The starting design was a helical minibinder of 65 residues, directed against a 4Fe-4S ferredoxin-type domain-containing protein from Eubacteriales.

Target sequence: MQDYIFATITGQVVFDYERCRQCEGKPCVASCPAGVLKLEGDVPVLAMDAEQVRKGKCTECLACELECHFQGAGGLKIELPIPGLDALMGVK

Starting binder sequence: GSSFEEAFERAAEIFAKQAVVFKKKGYTLEEFLELVEIKTSKYPEELKEKVFDFTKETWRKIKSQ

This is the structural model for those sequences.
Amino acid sequence: MQDYIFATITGQVVFDYERCRQCEGKPCVASCPAGVLKLEGDVPVLAMDAEQVRKGKCTECLACELECHFQGAGGLKIELPIPGLDALMGVK
Amino acid sequence: GSSFEEAFERAAEIFAKQAVVFKKKGYTLEEFLELVEIKTSKYPEELKEKVFDFTKETWRKIKSQ
């Protein structure tokens, strides 16, 4: 389930808020070296303008996804495109 | 470049950059590869294997701490 999405330089970050509401520590927020996330109630949101993040404030380092996976509830996924992958998979 | 080479070069670049960050944060290679497996789960097997091999070699070369 995809409840919140924001764009990065080459891809996007996707949140499943049902999982995030069950996450006690919200480690994604503290994990980001550029401070692009904050808590709003029980879920993470952008702490700055989405355009700043899309232009490069998020460096696509995966720290928030890693910390969410190992220390949180796994509700955050980062999707970065891989050129040529669709052709290898035979996707139209 | 072929579609395989394009995909490999980009995936290798992504995971090499991320390996530097994750190793410096104190995660183990095993922990990092668990996440790499999730992110590569839909890759064709040959690409996945080459990406894993490259990522492991890159990780070993990164200076810890």

The binder's first helix lay along target loops around Glu60 and Pro83. Its second helix and the preceding loop covered the target helix bearing Leu66 and Phe70, while the following loop reached target Leu85 and Leu88. All structures and binding effects described here were computed, and none has been tested by experiment.

## Mutant 1: Y27M and P44A

Binder Tyr27 rested on target Leu66 and Phe70 and hydrogen-bonded to Glu67, while binder Pro44 met target Leu88 and Met89. Replacing both was strongly disfavored by the calculation, which found no reliable binding arrangement. Losing the tyrosine's ring and hydroxyl, the proline's rigidity, or both may have been responsible.

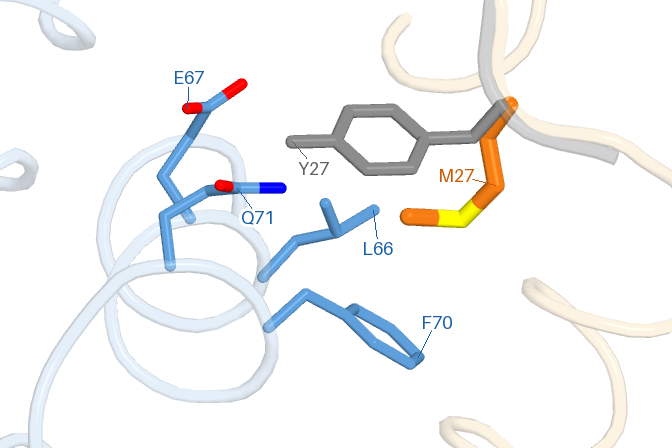
Y27M overlaid on the earlier pose near target Leu66, Glu67 and Phe70, with the old side chain gray, the new one orange and target residues blue. Only one of the repeated predictions is pictured each time, with dashes for its possible hydrogen bonds; the text counts only contacts that most of the models share.

## Mutant 2: F22S and K25L

Binder Phe22 contacted target Leu62 and Leu66, and binder Lys25 grazed target Ser31, Ala63 and Glu67. Predicted binding was reduced, and the binder's placement became uncertain. Less cover for the leucines or the loss of a positive charge near Glu67 could have contributed.

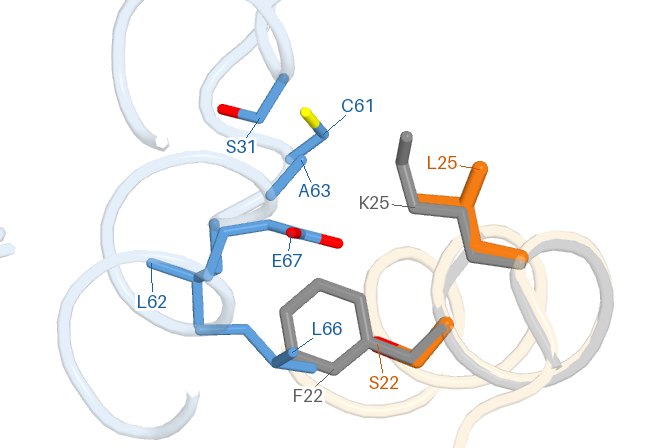
F22S and K25L overlaid on the earlier pose near target Ser31, Leu62, Leu66 and Glu67.

## Mutant 3: S3A and E6M

Binder Ser3 sat against target Gly84 and Leu88, and binder Glu6 against target Pro83. The mutations left predicted binding essentially unchanged. Both new residues kept the same partners, suggesting that neither position needed a polar group. The starting design remained the running best.

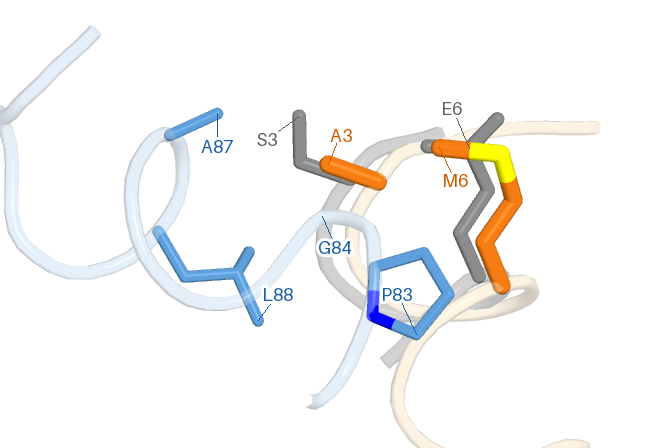
S3A and E6M beside target Pro83, Gly84 and Leu88.

## Mutant 4: R10V, E34M and L47T

Binder Arg10 hydrogen-bonded to target Thr10 and lay across Ile82 and Pro83. Binder Glu34 hydrogen-bonded to target His69 and touched Phe70, while binder Leu47 brushed target Leu85 and Leu88. Predicted binding fell sharply, with no dependable model of the complex. Valine and methionine could not reproduce those hydrogen bonds, a plausible but unisolated cause.

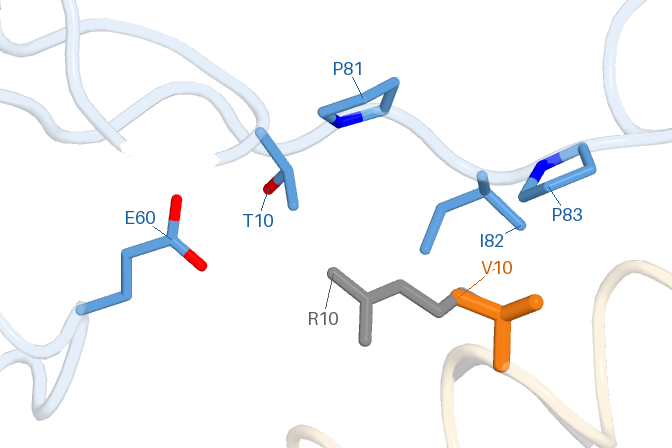
R10V overlaid on the earlier pose near target Thr10, Glu60, Ile82 and Pro83.

## Mutant 5: Q18N, L35F and K42E

Binder Gln18 hydrogen-bonded to the backbone of target Glu60 and touched Cys61 and Leu62. Binder Leu35 contacted target Leu66, and binder Lys42 only skimmed target Met89. The calculation favored this mutant, which became the running best.

Phe35 spread across target Leu62, Glu65, Leu66 and Phe70, and Asn18 bonded to the backbone of Cys61 instead. Glu42 stayed peripheral, while binder Val21 gained target Ala63 and Leu66. An aromatic ring filling a largely hydrophobic patch was an attractive explanation, although the three mutations were not separated.

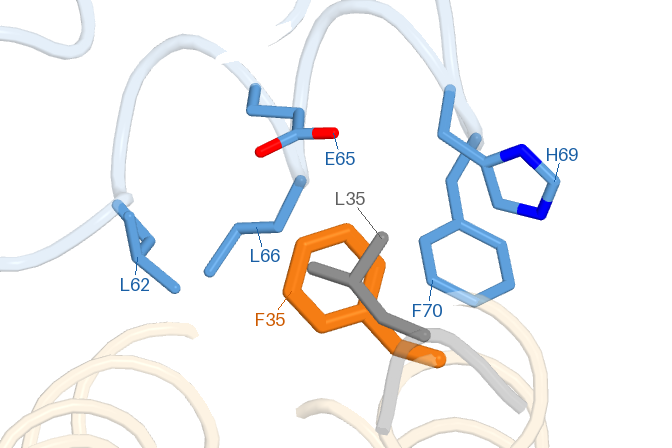
L35F among target Leu62, Glu65, Leu66, His69 and Phe70.

## Mutant 6: E6D and I14Y

Binder Glu6 lightly touched target Pro83 and Gly84, and binder Ile14 rested on target Leu80. Predicted binding was reduced. Asp6 remained marginal, whereas Tyr14 reached target Ile82 and hydrogen-bonded to Thr10 and the Pro81 backbone. However, binder Arg10 lost its bond to Thr10 and a salt bridge it had formed with target Glu60. The tyrosine apparently gained contacts at its neighbor's expense.

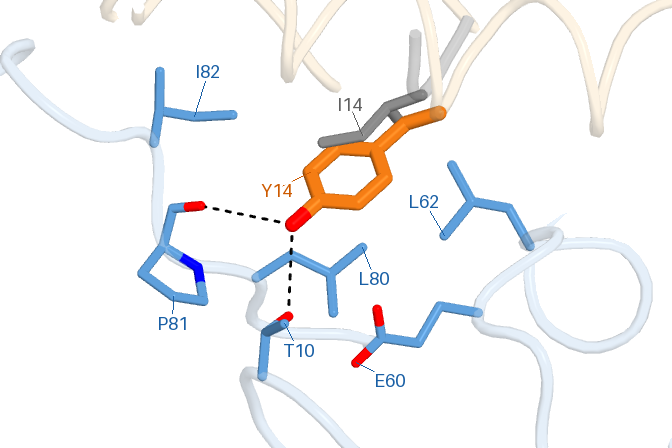
I14Y near target Thr10, Glu60, Leu80, Pro81 and Ile82.

## Mutant 7: F4H, R10Q and F35Y

Binder Phe4 contacted target Leu88, Arg10 linked target Thr10 and Glu60, and Phe35 occupied the patch around target Leu66. The calculation weighed heavily against this combination. His4 still met Leu88, and Tyr35 gained a hydrogen bond to target Glu65 but left Leu62. Gln10 stayed against target Ile82 and Pro83 without either polar link, so the missing charge was one likely contributor.

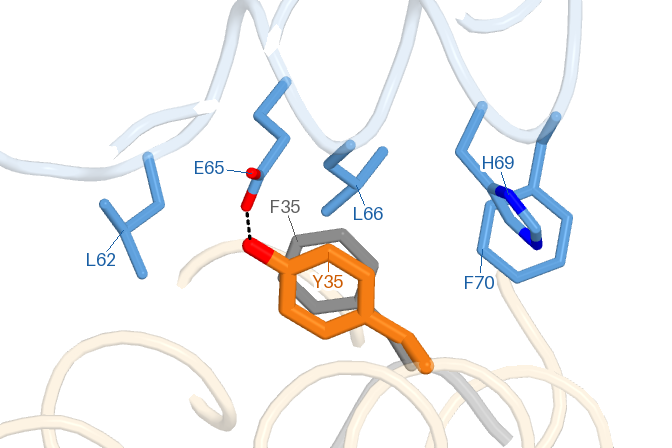
F35Y beside target Leu62, Glu65, Leu66 and Phe70.

## Mutant 8: F4N and Y43H

Binder Phe4 lay against target Leu88, and binder Tyr43 against target Ile82 and Leu85. A large reduction in predicted binding followed. The replacements kept those partners, although binder Ser3 lost target Gly84 and Leu88. Smaller, more polar side chains probably covered this hydrophobic surface less well.

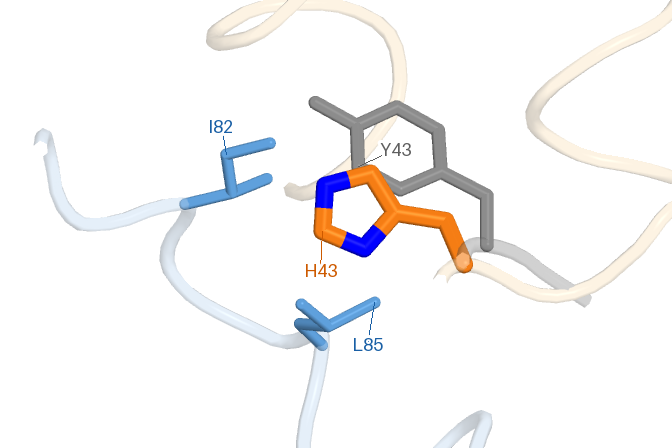
Y43H beside target Ile82 and Leu85.

## Mutant 9: E6V, R10H and I38T

Binder Glu6 grazed target Pro83, Arg10 held its links to target Thr10 and Glu60, and Ile38 contacted target His69. The mutant was disfavored by the calculation. Val6 settled against Pro83, but His10 retained only that proline, probably lacking the reach and charge for arginine's polar partners. Thr38 made little contact with His69, which also lost its hydrogen bond to binder Glu34.

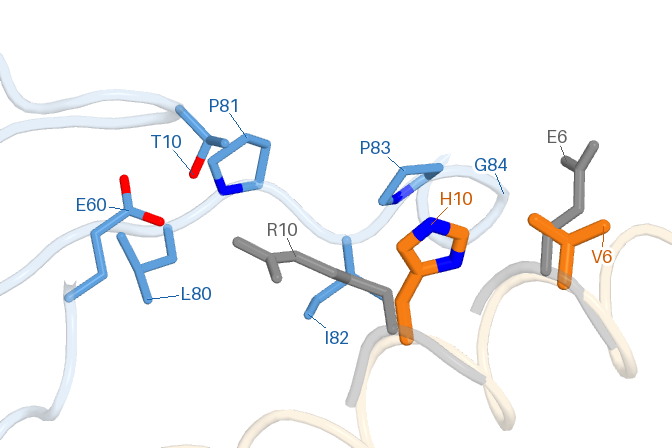
R10H and E6V near target Thr10, Glu60, Ile82 and Pro83.

## Mutant 10: S3A, K17R and F22S

Binder Ser3 met target Gly84 and Leu88. Binder Lys17 hydrogen-bonded to the backbone of target Thr59 and touched Cys61, while Phe22 now lay on target Leu66 and Phe70. Predicted binding improved, and all three mutations were carried forward.

Ala3 and Arg17 preserved the earlier contacts, and Ser22 largely withdrew from the interface. Elsewhere, binder Ile14 gained target Leu62, Lys25 gained Ser31, and Phe35 gained His69. F22S had also appeared in the disfavored mutant 2. Here Lys25 was retained and Phe35 covered the same patch, either of which might explain the difference.

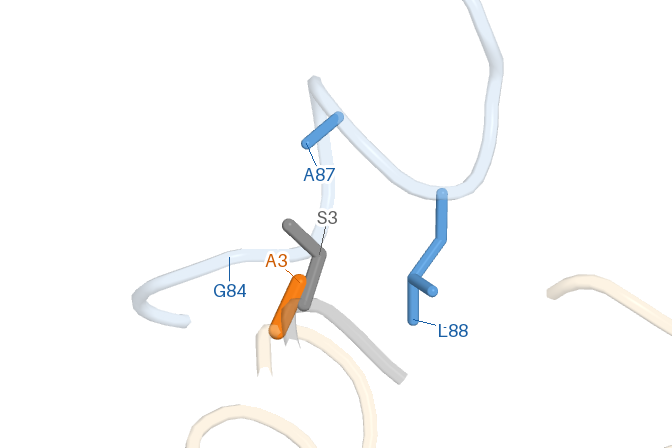
S3A beside target Gly84, Ala87 and Leu88.

## Mutant 11: A3D, E6L and F35Y

Binder Ala3 touched target Gly84 and Leu88, Glu6 touched target Pro83, and Phe35 spanned the patch from target Leu62 to Phe70. The calculation showed no clear preference, so the running best stood. Asp3 added target Ala87, Leu6 kept Pro83, and Tyr35 exchanged its His69 contact for a hydrogen bond to Glu65. This tolerance of F35Y suggested that mutant 7 had suffered mainly from F4H, R10Q or both.

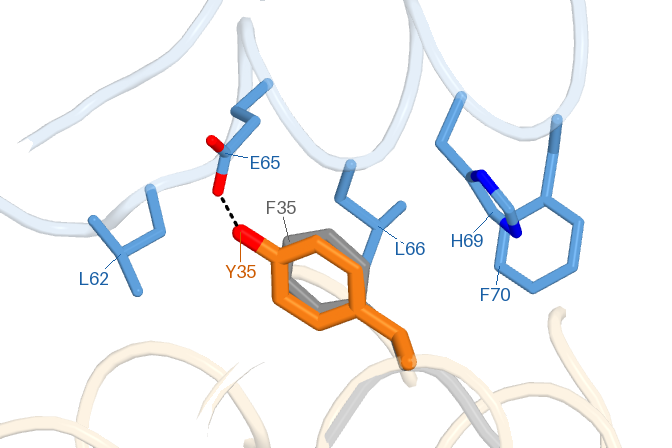
F35Y near target Glu65, Leu66, His69 and Phe70.

## Mutant 12: E6M and K56R

Binder Glu6 rested on target Pro83, whereas Lys56, in the binder's third helix, had no lasting contact with the target. This pair was favored by the calculation and gave the new running best. Met6 kept Pro83, Arg56 stayed off the interface, and binder Phe32 gained target Leu66. Methionine may suit the nonpolar proline ring, but E6M had brought no gain in mutant 3, and the contacts did not clearly explain the improvement.

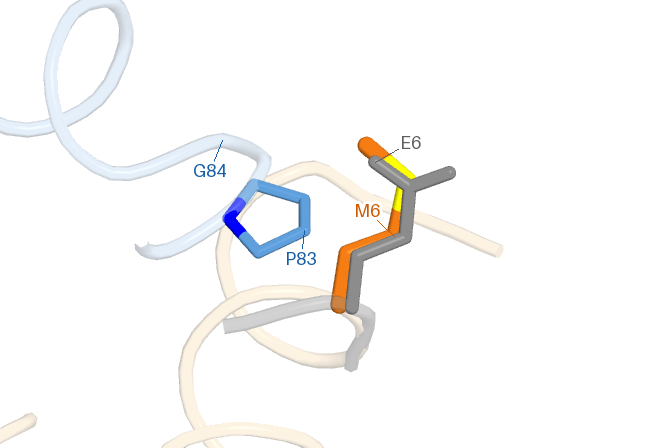
E6M beside target Pro83 and Gly84.

## Mutant 13: Y27W and Y43S

Binder Tyr27 contacted target Leu66, Glu67 and Phe70, and binder Tyr43 contacted target Leu85. Predicted binding was greatly reduced. Trp27 made no persistent contact, and Ser43 left Leu85 to graze the distant Phe70, implying that the binder had shifted. The bond from binder Glu34 to target His69 also disappeared. Either tyrosine, or both, may have helped to fix the original orientation.

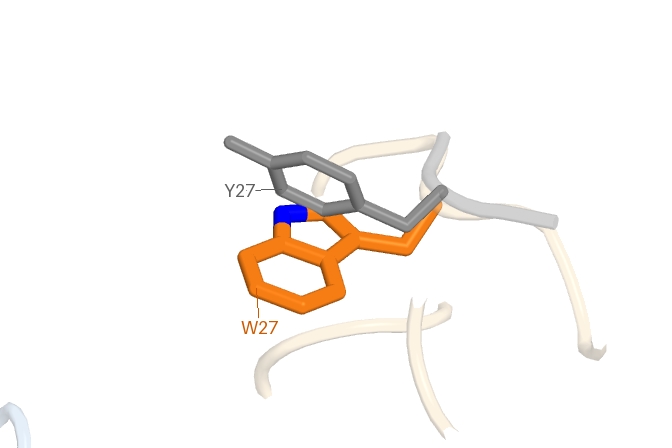
Y27W with the old binder overlaid on the new pose, where no target residue is close enough to be drawn.

## Mutant 14: R10K, F32P and E42A

Binder Arg10 engaged target Thr10, Glu60, Ile82 and Pro83, Phe32 touched target Leu66, and Glu42 brushed target Met89. The calculation disfavored the mutant. Lys10 preserved both the hydrogen bond and the salt bridge, and Ala42 remained peripheral. Pro32 lost Leu66, and nearby Glu34 lost its bond to target His69, consistent with proline distorting the binder's second helix.

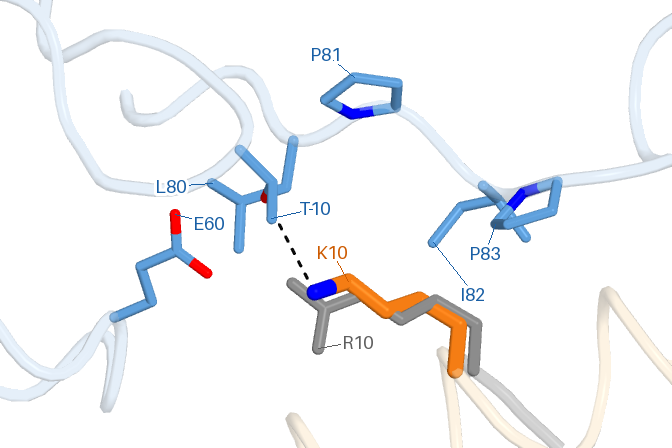
R10K near target Thr10, Glu60, Ile82 and Pro83.

## Mutant 15: A3S, E37D and Y43W

Binder Ala3 lay against target Gly84 and Leu88, Glu37 had no regular target partner, and Tyr43 met target Leu85. Predicted binding stayed about level, and the mutations were not retained. Ser3 kept the same contacts, Asp37 remained clear of the target, and Trp43 touched Ile82 as well as Leu85. Position 43 therefore seemed to accept another large aromatic residue.

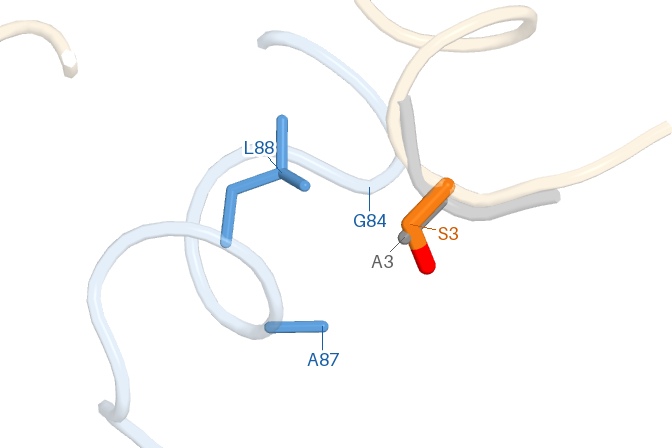
A3S beside target Gly84, Ala87 and Leu88.

## Mutant 16: A7V and R17E

Binder Ala7 formed a backbone-to-backbone hydrogen bond with target Pro83, while binder Arg17 bonded to the backbone of target Thr59 and touched Cys61. Predicted binding declined. Val7 contacted target Ile82, Gly84, Leu85 and Leu88, but the backbone bond vanished, and binder Ala3 and Met6 lost their contacts. Its bulk probably pushed this end of the helix away. Glu17 still bonded to Thr59, though a negative charge near target Glu60 may have added a penalty.

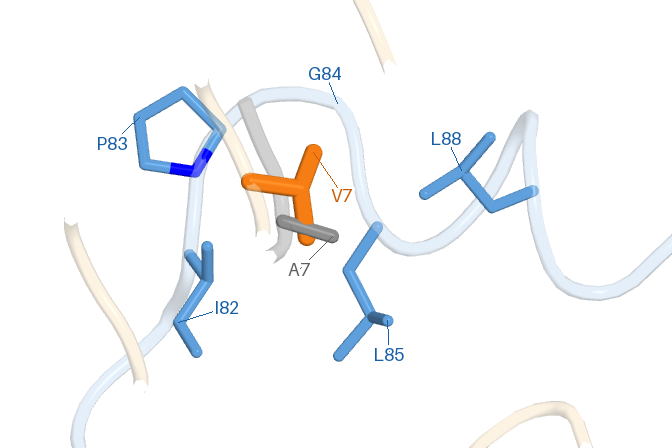
A7V among target Ile82, Pro83, Gly84, Leu85 and Leu88.

## The final design and the target's preferences

The best design overall was mutant 12, which carried S3A, E6M, K17R, Q18N, F22S, L35F, K42E and K56R. Its predicted binding was far better than that of the starting design, and its interface was modeled with confidence.

Final binder sequence: GSAFEMAFERAAEIFARNAVVSKKKGYTLEEFLEFVEIKTSEYPEELKEKVFDFTRETWRKIKSQ

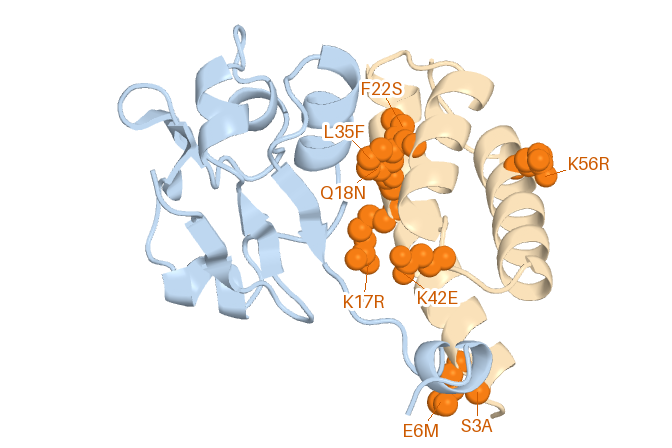
The final complex, with the target pale blue, the binder pale orange and side chains that differ from the start shown as orange spheres.

Because mutations were made in groups, the preferences at single positions remained inferences. Over the target patch around Leu66 and Phe70, the predictions favored an aromatic residue at binder position 35, flanked by Tyr27 and Phe32. At its polar rim, they favored designs keeping binder Tyr27 bonded to target Glu67, Glu34 to His69 and Lys39 to Glu65. Along target Ile82 to Leu88, they favored large aromatics at binder positions 4 and 43 and a small alanine at 7, with more freedom at 3 and 6.

The calculations also favored a long, positively charged side chain at binder position 10, reaching target Thr10 and Glu60, with a compact hydrophobic neighbor at 14. The favored designs bonded to the backbone of target Thr59 and Cys61 through a basic residue at 17 and an amide at 18. The predictions argued against shortening residue 10, crowding positions 7 or 14, replacing Tyr27, putting smaller polar residues at 4 or 43, and introducing proline into the second helix.